# Side-chain requirements of a nanobody designed against an ArsR-family regulator

The starting design was a 126-residue nanobody modelled against an ArsR-family transcriptional regulator from Litoreibacter. All structures and binding effects described here were predicted by computation, and none was measured experimentally.

Target sequence: MKTFDDSTLTLVQAASAYAALGSEQRLSLLRTLTRAGDKGMNIGALGEATGLSGANLTHHLKILAHAGLIKQTRQGRSTICAMADYATFKRLNDFLLAECCADLEGHEHG

Starting nanobody sequence: QVQLVETGGGLVQPGGSLRLSCTASGFDFEGHMMNWVRQAPGKGLEWLSGINPILGPTYYADSVKGRFTISRDNAKNTLYLQMNSLQPDDTAVYFCAKGNPGKDIIFGDLDGMDYWGQGTQVTVSS

Structure prediction before any mutation:
Amino acid sequence: MKTFDDSTLTLVQAASAYAALGSEQRLSLLRTLTRAGDKGMNIGALGEATGLSGANLTHHLKILAHAGLIKQTRQGRSTICAMADYATFKRLNDFLLAECCADLEGHEHG
Amino acid sequence: QVQLVETGGGLVQPGGSLRLSCTASGFDFEGHMMNWVRQAPGKGLEWLSGINPILGPTYYADSVKGRFTISRDNAKNTLYLQMNSLQPDDTAVYFCAKGNPGKDIIFGDLDGMDYWGQGTQVTVSS
């Protein structure tokens, strides 16, 4: 039995995470960070790549970070943004898919 | 009244293990980033680990990655730190710290933590 909610999200947690994904601006930020890979991007470069800036950019990054969809770390005077690892996104997908195969027992695998 | 109470510290031999617990009250535990921080004798505070309240990713300082595991049990309002392969340099007072919403999005930033426990002593010595 896993001890850490890393395999099971509550409905409230899942709703919060999916709400964080429900924005064109936040999806743009995430897709840009996917291309940047594990090393991530500083906030200035991320803003330049996405066309977001100032308080609006910071607002969206806070939402993503709070949900655990990105991580932010200090590197010198810069803040580096990177996507959360694959396992984090898998937990969110597994929340929706947990019911998929339970209703199809005995007939299908997929 | 926010309270964080750490337990589980003690004396352990090099190579040993300990599990720290932090019982939280007075705030919505499951909705907050939670952290472990330590202070070795004569040293400053060192952030060790944090755990996100929504999707649950965990974060670690390089000094403890692979040896320490943070976890939480939201039903019991309890944060844990499993510490393995302990070395004398791990000797410190270990603190549980609550993230301050809106200021706690940079990992390891001590200024993003608003409430701290009193700490529990871990001593690694032969």

Residues were numbered sequentially along each chain, without an antibody numbering scheme. The nanobody sat on the target through two loops. In CDR2, Ile54 and Leu55 lay against a mostly helical surface, Asn52 hydrogen-bonded to the backbone of target Ala65 and His66, and Pro57 and Tyr59 packed alongside. In CDR3, Ile105, Ile106 and Phe107 followed the target strand that includes Lys71 to Arg74. Each step changed the nanobody serving as the incumbent, meaning the best design up to that point, and was judged against it.

## 1. Pro57→His/Ile106→Trp/Phe107→Leu

Pro57 had rested on target Gly68 and Thr88, and Ile106 on target Thr73, Arg74 and Thr79. Phe107 had touched target Lys71 and paired its backbone with that of Gln72. The variant scored below the starting design. It could not be placed reliably on the target, and the loss could not be assigned to any one change.

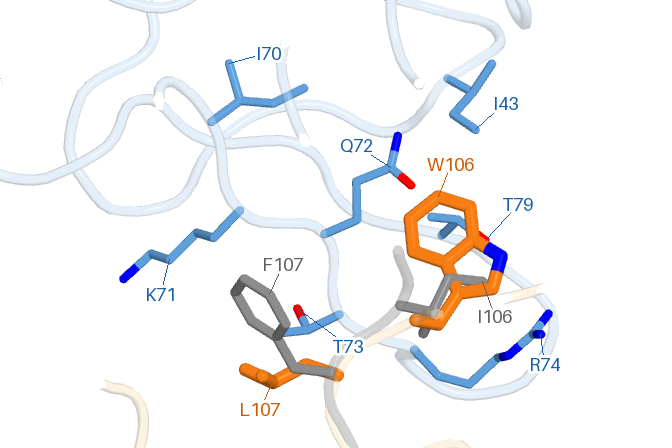
Ile106→Trp/Phe107→Leu overlaid on the earlier pose near target Lys71 to Arg74, with old side chains in gray, new ones in orange and target residues in blue. Each close-up shows one of several predicted models, with close polar atoms joined by dashes; the text counts only contacts that most of the models share.

## 2. Leu55→Gln/Ile105→Thr

Leu55 had nestled among target Leu9, Ala17, Ala67, Leu69, Thr88 and Leu92, while Ile105 had met target Lys62, Ala65 and Gln72. Predicted binding was much weaker, and no dependable pose emerged. Both changes put polar groups in place of hydrocarbon, so lost hydrophobic packing at either site was a plausible cause.

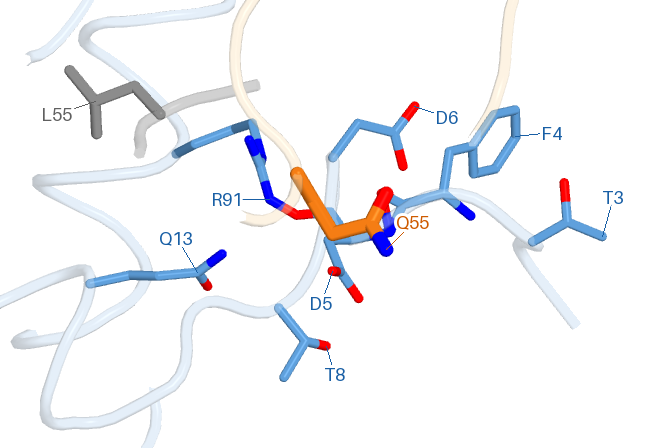
Leu55→Gln superimposed on the earlier pose, with target Asp6, Gln13 and Arg91.

## 3. Pro53→Leu/Ile54→Tyr

The backbone of Pro53 had hydrogen-bonded to target Gln13, and Ile54 had lain against target Gln13, Ser16, Ala17, His66 and Ala67. The pair was predicted to be severely damaging. The complex was too uncertain to interpret, although removing proline may have loosened the loop, or tyrosine may have been too large.

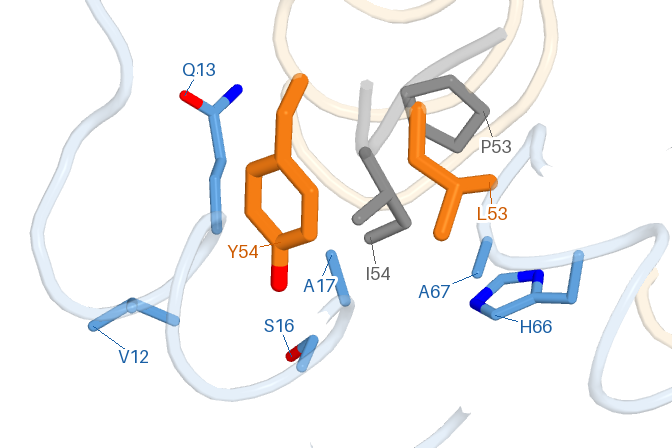
Pro53→Leu/Ile54→Tyr laid onto the earlier pose beside target Gln13, Ser16 and His66.

## 4. Leu55→Lys

Besides its packing contacts, Leu55 had made backbone hydrogen bonds to target Ala67 and Arg91. With lysine in its place, predicted affinity decreased sharply. The variant had no well-defined binding mode, probably because a largely nonpolar pocket cannot repay the cost of stripping water from a charged amine.

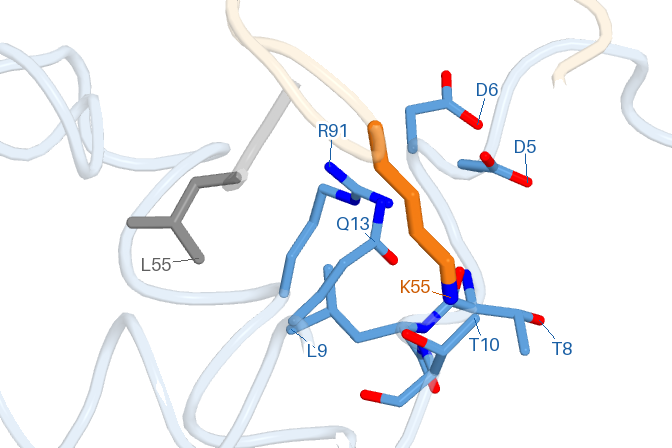
Leu55→Lys on the earlier pose, near target Asp6, Leu9, Gln13 and Arg91.

## 5. Ile54→Trp

Ile54, which had bridged the target helices bearing Ala17 and His66, was changed alone. The tryptophan variant scored below the incumbent, and its contacts could not be established. As with tyrosine in step 3, a broad aromatic ring may have fitted poorly where a compact branched chain had sat.

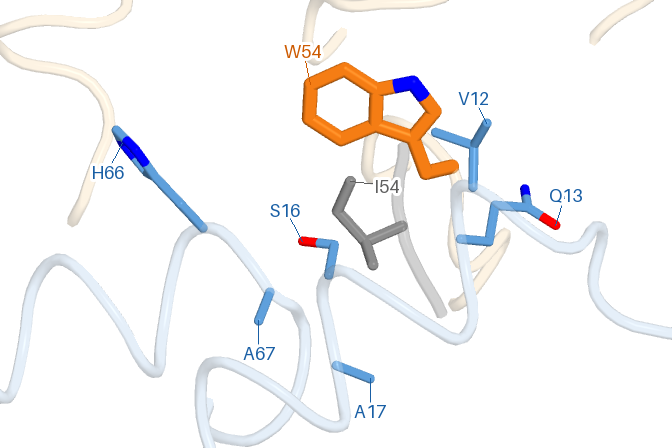
Ile54→Trp among target Gln13, Ser16, Ala17, His66 and Ala67.

## 6. Leu55→Phe

Phenylalanine replaced the leucine that had contacted target Leu9, Leu69 and Leu92. Predicted binding was weaker, though by less than with lysine. No trustworthy pose was obtained, but the comparison suggested that hydrophobicity met only part of the pocket's requirement and that shape also mattered.

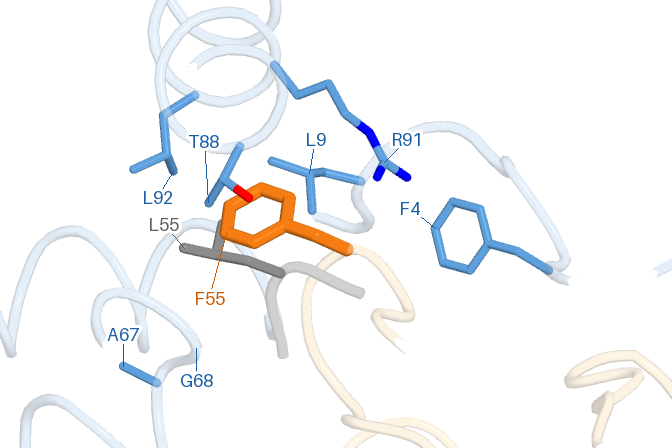
Leu55→Phe with target Leu9, Ala67, Thr88, Arg91 and Leu92.

## 7. Ile106→Lys

Ile106 had lain across the target's strand residues Thr73, Arg74 and Thr79. Lysine was predicted to be damaging, so the starting design remained the incumbent. The variant's placement was unresolved; repulsion from target Arg74 and the loss of branched nonpolar packing were both possible explanations.

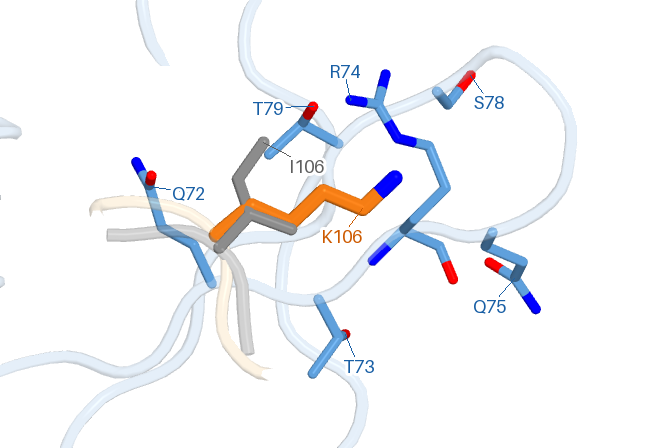
Ile106→Lys overlaid on the earlier pose by target Thr73, Arg74 and Thr79.

## 8. Gly102→Asp

Gly102 had hydrogen-bonded through its backbone to target Lys62. With aspartate, predicted affinity increased greatly, and the variant became the incumbent. Asp102 itself only grazed that lysine, which now bonded to the backbone of nanobody Pro101, while nanobody Ile105 exchanged its contact with target Lys62 for one with His66. These modest shifts did not readily explain so large a gain. Replacing glycine may have steadied CDR3, or the negative charge may have complemented the nearby lysine at a distance.

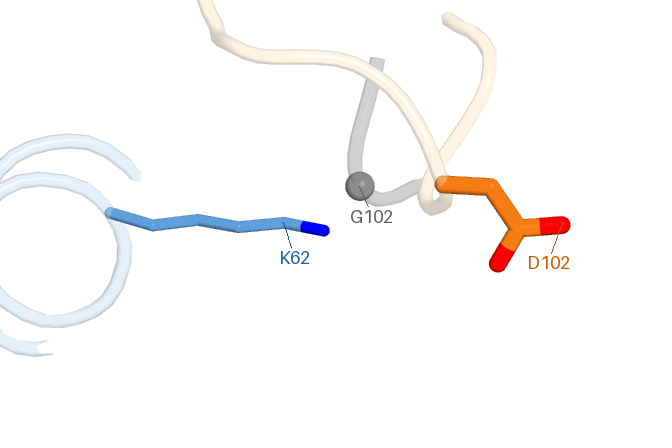
Gly102→Asp and target Lys62.

## 9. Ile106→Tyr/Phe107→Gln

In the new incumbent, Ile106 touched target Gln72, Thr73, Arg74 and Thr79, and Phe107 lay on target Lys71 and Thr73 while pairing with the Gln72 backbone. The double change scored below that design. Tyr106 kept the contacts other than Thr73, but Gln107 made only glancing contact and lost the backbone hydrogen bond. Nanobody Asn52 and Ile105 also lost their interactions with target Ala65, and Pro57 with target Thr88, although Ile105 regained target Lys62. A looser hold on the strand may have contributed to the decline.

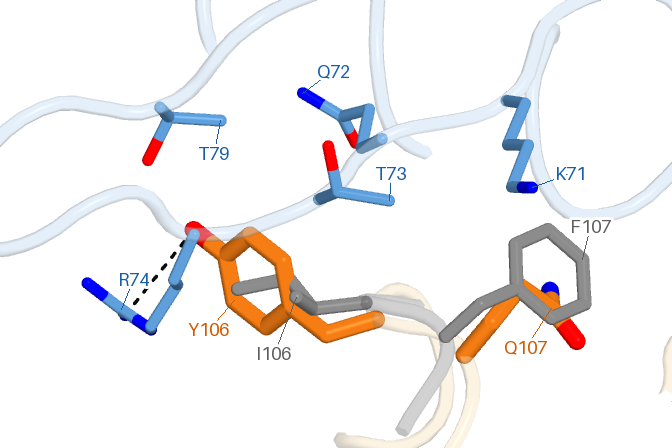
Ile106→Tyr/Phe107→Gln alongside target Lys71 to Arg74 and Thr79.

## 10. Ile106→Trp

This step changed only Ile106, with its contacts to target Gln72, Thr73, Arg74 and Thr79. Predicted binding was far weaker. Trp106 reached only Gln72 and Thr79, and nanobody Ile105 came away from target Ala65. The indole apparently could not lie along the strand as isoleucine had, despite offering more surface.

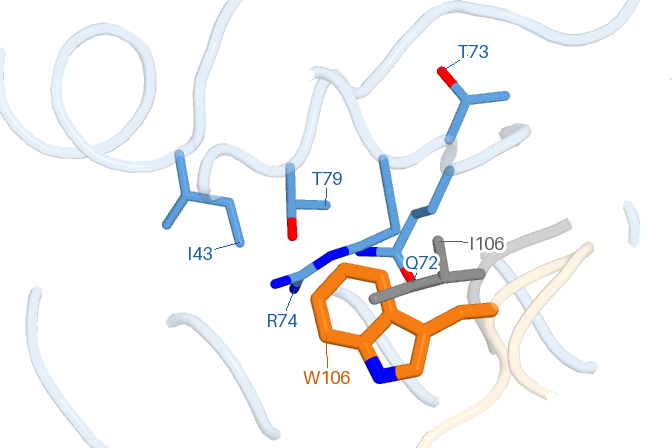
Ile106→Trp with target Ile43, Gln72, Thr73, Arg74 and Thr79.

## 11. Gly56→Leu/Pro57→Thr/Phe107→Ile

Gly56 had scarcely reached target Arg91, Pro57 had sat on target Gly68 and Thr88, and Phe107 had covered target Lys71 and Thr73. The combination was predicted to be advantageous, and all three changes were carried forward.

Leu56 packed against target Asp6 and Arg91, and Thr57 hydrogen-bonded to target Thr88 and the Gly68 backbone. Ile107 lost the ring's packing but preserved the backbone pairing with target Gln72. Elsewhere, nanobody Leu55 lost its contacts with target Ala67, and Asn52 traded its bond to target Ala65 for packing on Gly68. The added CDR2 contacts may have outweighed these losses, but no individual change could be credited.

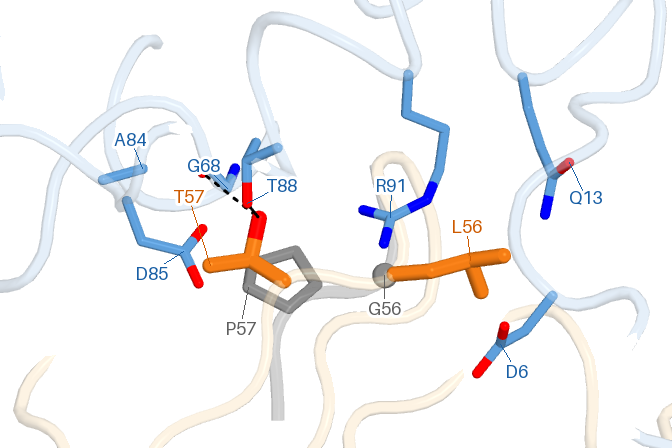
Gly56→Leu/Pro57→Thr near target Asp6, Gly68, Thr88 and Arg91.

## 12. Leu55→Glu

Leu55 still occupied the pocket formed by target Leu9, Ala17, Leu69, Thr88 and Leu92. The glutamate variant scored far below the incumbent. Glu55 gave up that packing for a hydrogen bond to target Gln13, and the pose shifted. Among the rearrangements, nanobody Ile54 left target His66, Thr57 lost its bond to target Thr88, and Leu56 met target Leu9. Taken with step 4, this suggested that the pocket disfavored charge of either sign.

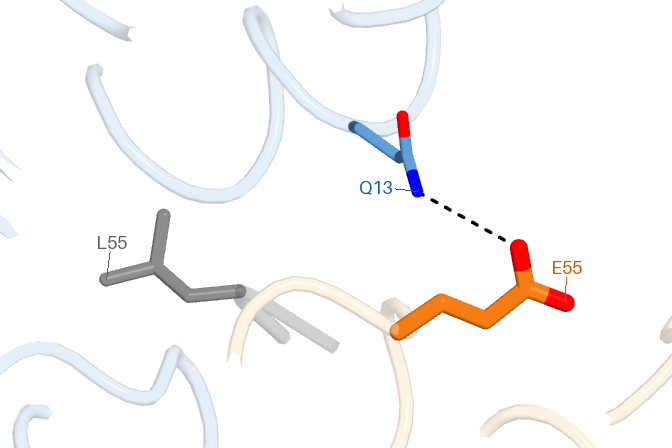
Leu55→Glu and target Gln13, with the previous nanobody laid onto the new pose.

## 13. Thr57→Phe/Ile106→Asn

Thr57 had hydrogen-bonded to target Gly68 and Thr88, and Ile106 in this incumbent had packed against target Thr73. Predicted affinity decreased steeply, leaving no credible pose. Phenylalanine lacks threonine's hydroxyl and is much larger, whereas asparagine makes a nonpolar contact polar; either change could have been responsible.

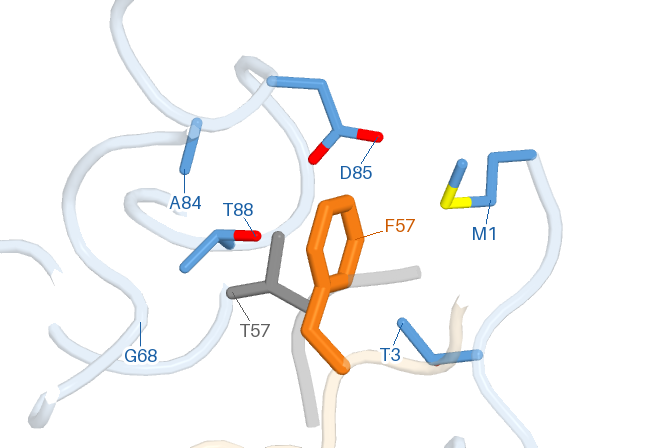
Thr57→Phe beside target Gly68, Ala84, Asp85 and Thr88.

## 14. Gly31→Asp/Thr57→Pro

Gly31, in CDR1, had made no persistent target contact, while the return to proline at position 57 removed the hydroxyl facing target Gly68 and Thr88. Predicted binding was stronger, and this variant became the incumbent. Asp31 hydrogen-bonded to target His66 through both backbone and side chain, and Pro57 again rested on target Gly68 and Thr88. Nanobody Asn52 recovered its bond to target Ala65, and Leu55 its packing and backbone pairing with target Ala67. The gain may have come from recruiting CDR1, from proline restoring the shape of CDR2, or from both.

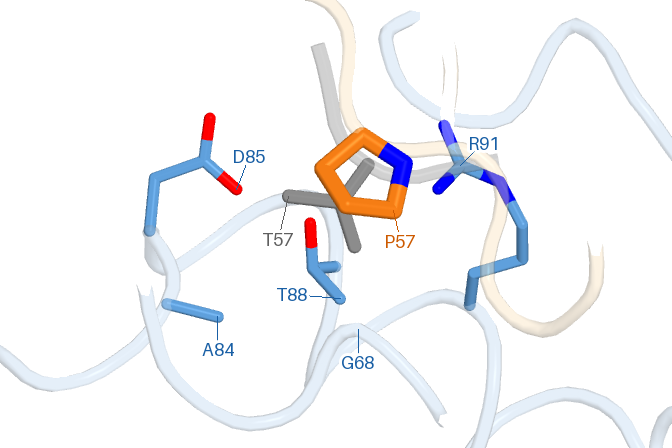
Thr57→Pro with target Gly68, Asp85, Thr88 and Arg91.

## 15. Ile54→Met/Tyr59→Thr/Asp102→Leu

Ile54 had packed between the target helices, Tyr59 had leaned on target Lys71, and Asp102 had brushed target Lys62. Together the changes were predicted to be highly damaging, and the new contacts could not be determined. Loss of the branched chain, the aromatic ring or the aspartate favored in step 8 might each have contributed.

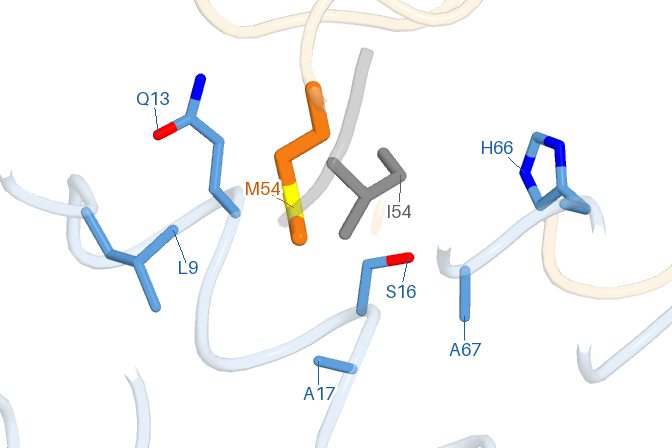
Ile54→Met among target Gln13, Ser16, Ala17, His66 and Ala67.

## 16. Tyr59→Glu/Ile106→Leu

Tyr59 had contacted target Lys71, and Ile106 target Gln72 and Thr73. The variant scored far below the incumbent and had no reliable pose. Any attraction between glutamate and the target lysine seemed insufficient to offset removing the ring, altering the branching at position 106, or both.

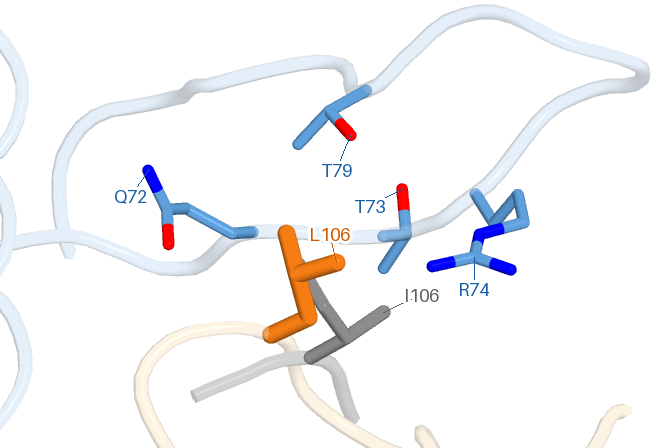
Ile106→Leu next to target Gln72, Thr73, Arg74 and Thr79.

## 17. Tyr59→Arg

Tyr59, the packing partner of target Lys71, was replaced on its own. Predicted binding was much weaker, and the nanobody's position became uncertain. Arginine probably sacrificed aromatic packing against the lysine while bringing like charges together.

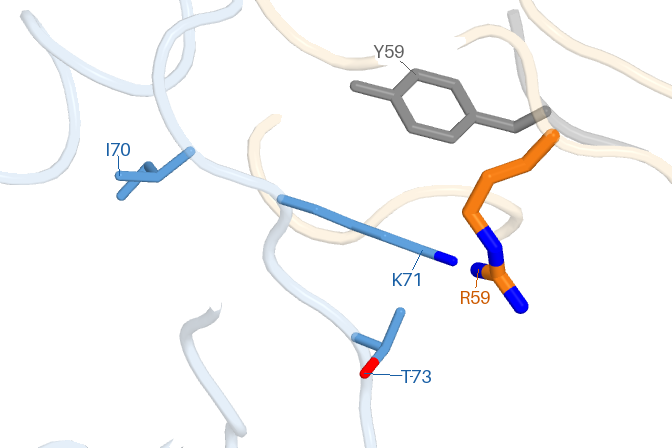
Tyr59→Arg superimposed on the earlier pose near target Ile70, Lys71 and Thr73.

## The best design and what the target favored

The best design was that of step 14, which differed from the start by Gly31→Asp/Gly56→Leu/Gly102→Asp/Phe107→Ile. It scored far above the starting design, and its interface was predicted with confidence. In that model, Ile107 packed against target Lys71 and Thr73, and nanobody Asp109 formed a salt bridge with target Arg74.

Final nanobody sequence: QVQLVETGGGLVQPGGSLRLSCTASGFDFEDHMMNWVRQAPGKGLEWLSGINPILLPTYYADSVKGRFTISRDNAKNTLYLQMNSLQPDDTAVYFCAKGNPDKDIIIGDLDGMDYWGQGTQVTVSS

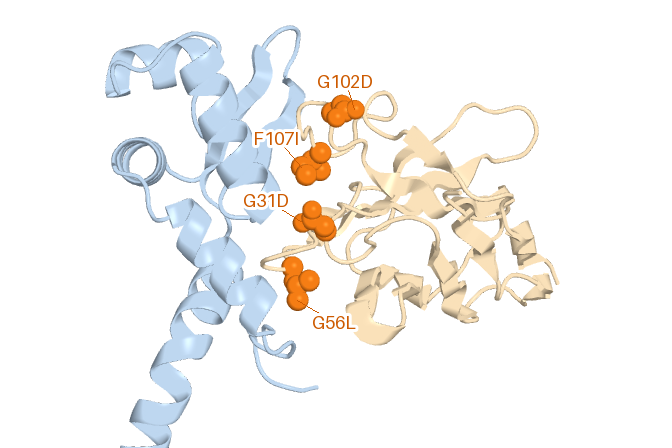
The whole final complex, with the target in pale blue, the nanobody in pale orange and side chains that differ from the start as orange spheres.

On the target's helical surface, the predictions favored aliphatic CDR2 side chains of moderate size: leucine at 55 in the pocket lined by target Leu9, Leu69 and Leu92, and isoleucine at 54 beside it. Nanobody Asn52, never varied, supplied hydrogen bonds to the target backbone. Position 57 accommodated compact proline or threonine, and position 59 favored tyrosine against target Lys71.

Along the target strand, the predictions favored isoleucine at nanobody position 106 and a hydrophobic residue at 107 that maintained backbone pairing with target Gln72. Aspartate at 102, near target Lys62, was the only gain isolated by a single change; Asp31, Leu56 and Ile107 were supported only in combinations. The clearest features to avoid in the nanobody, according to the predictions, were charge at 55, aromatic bulk at 54, 55 or 106, and positive side chains at 59 or 106, which faced the target's own Lys71 and Arg74.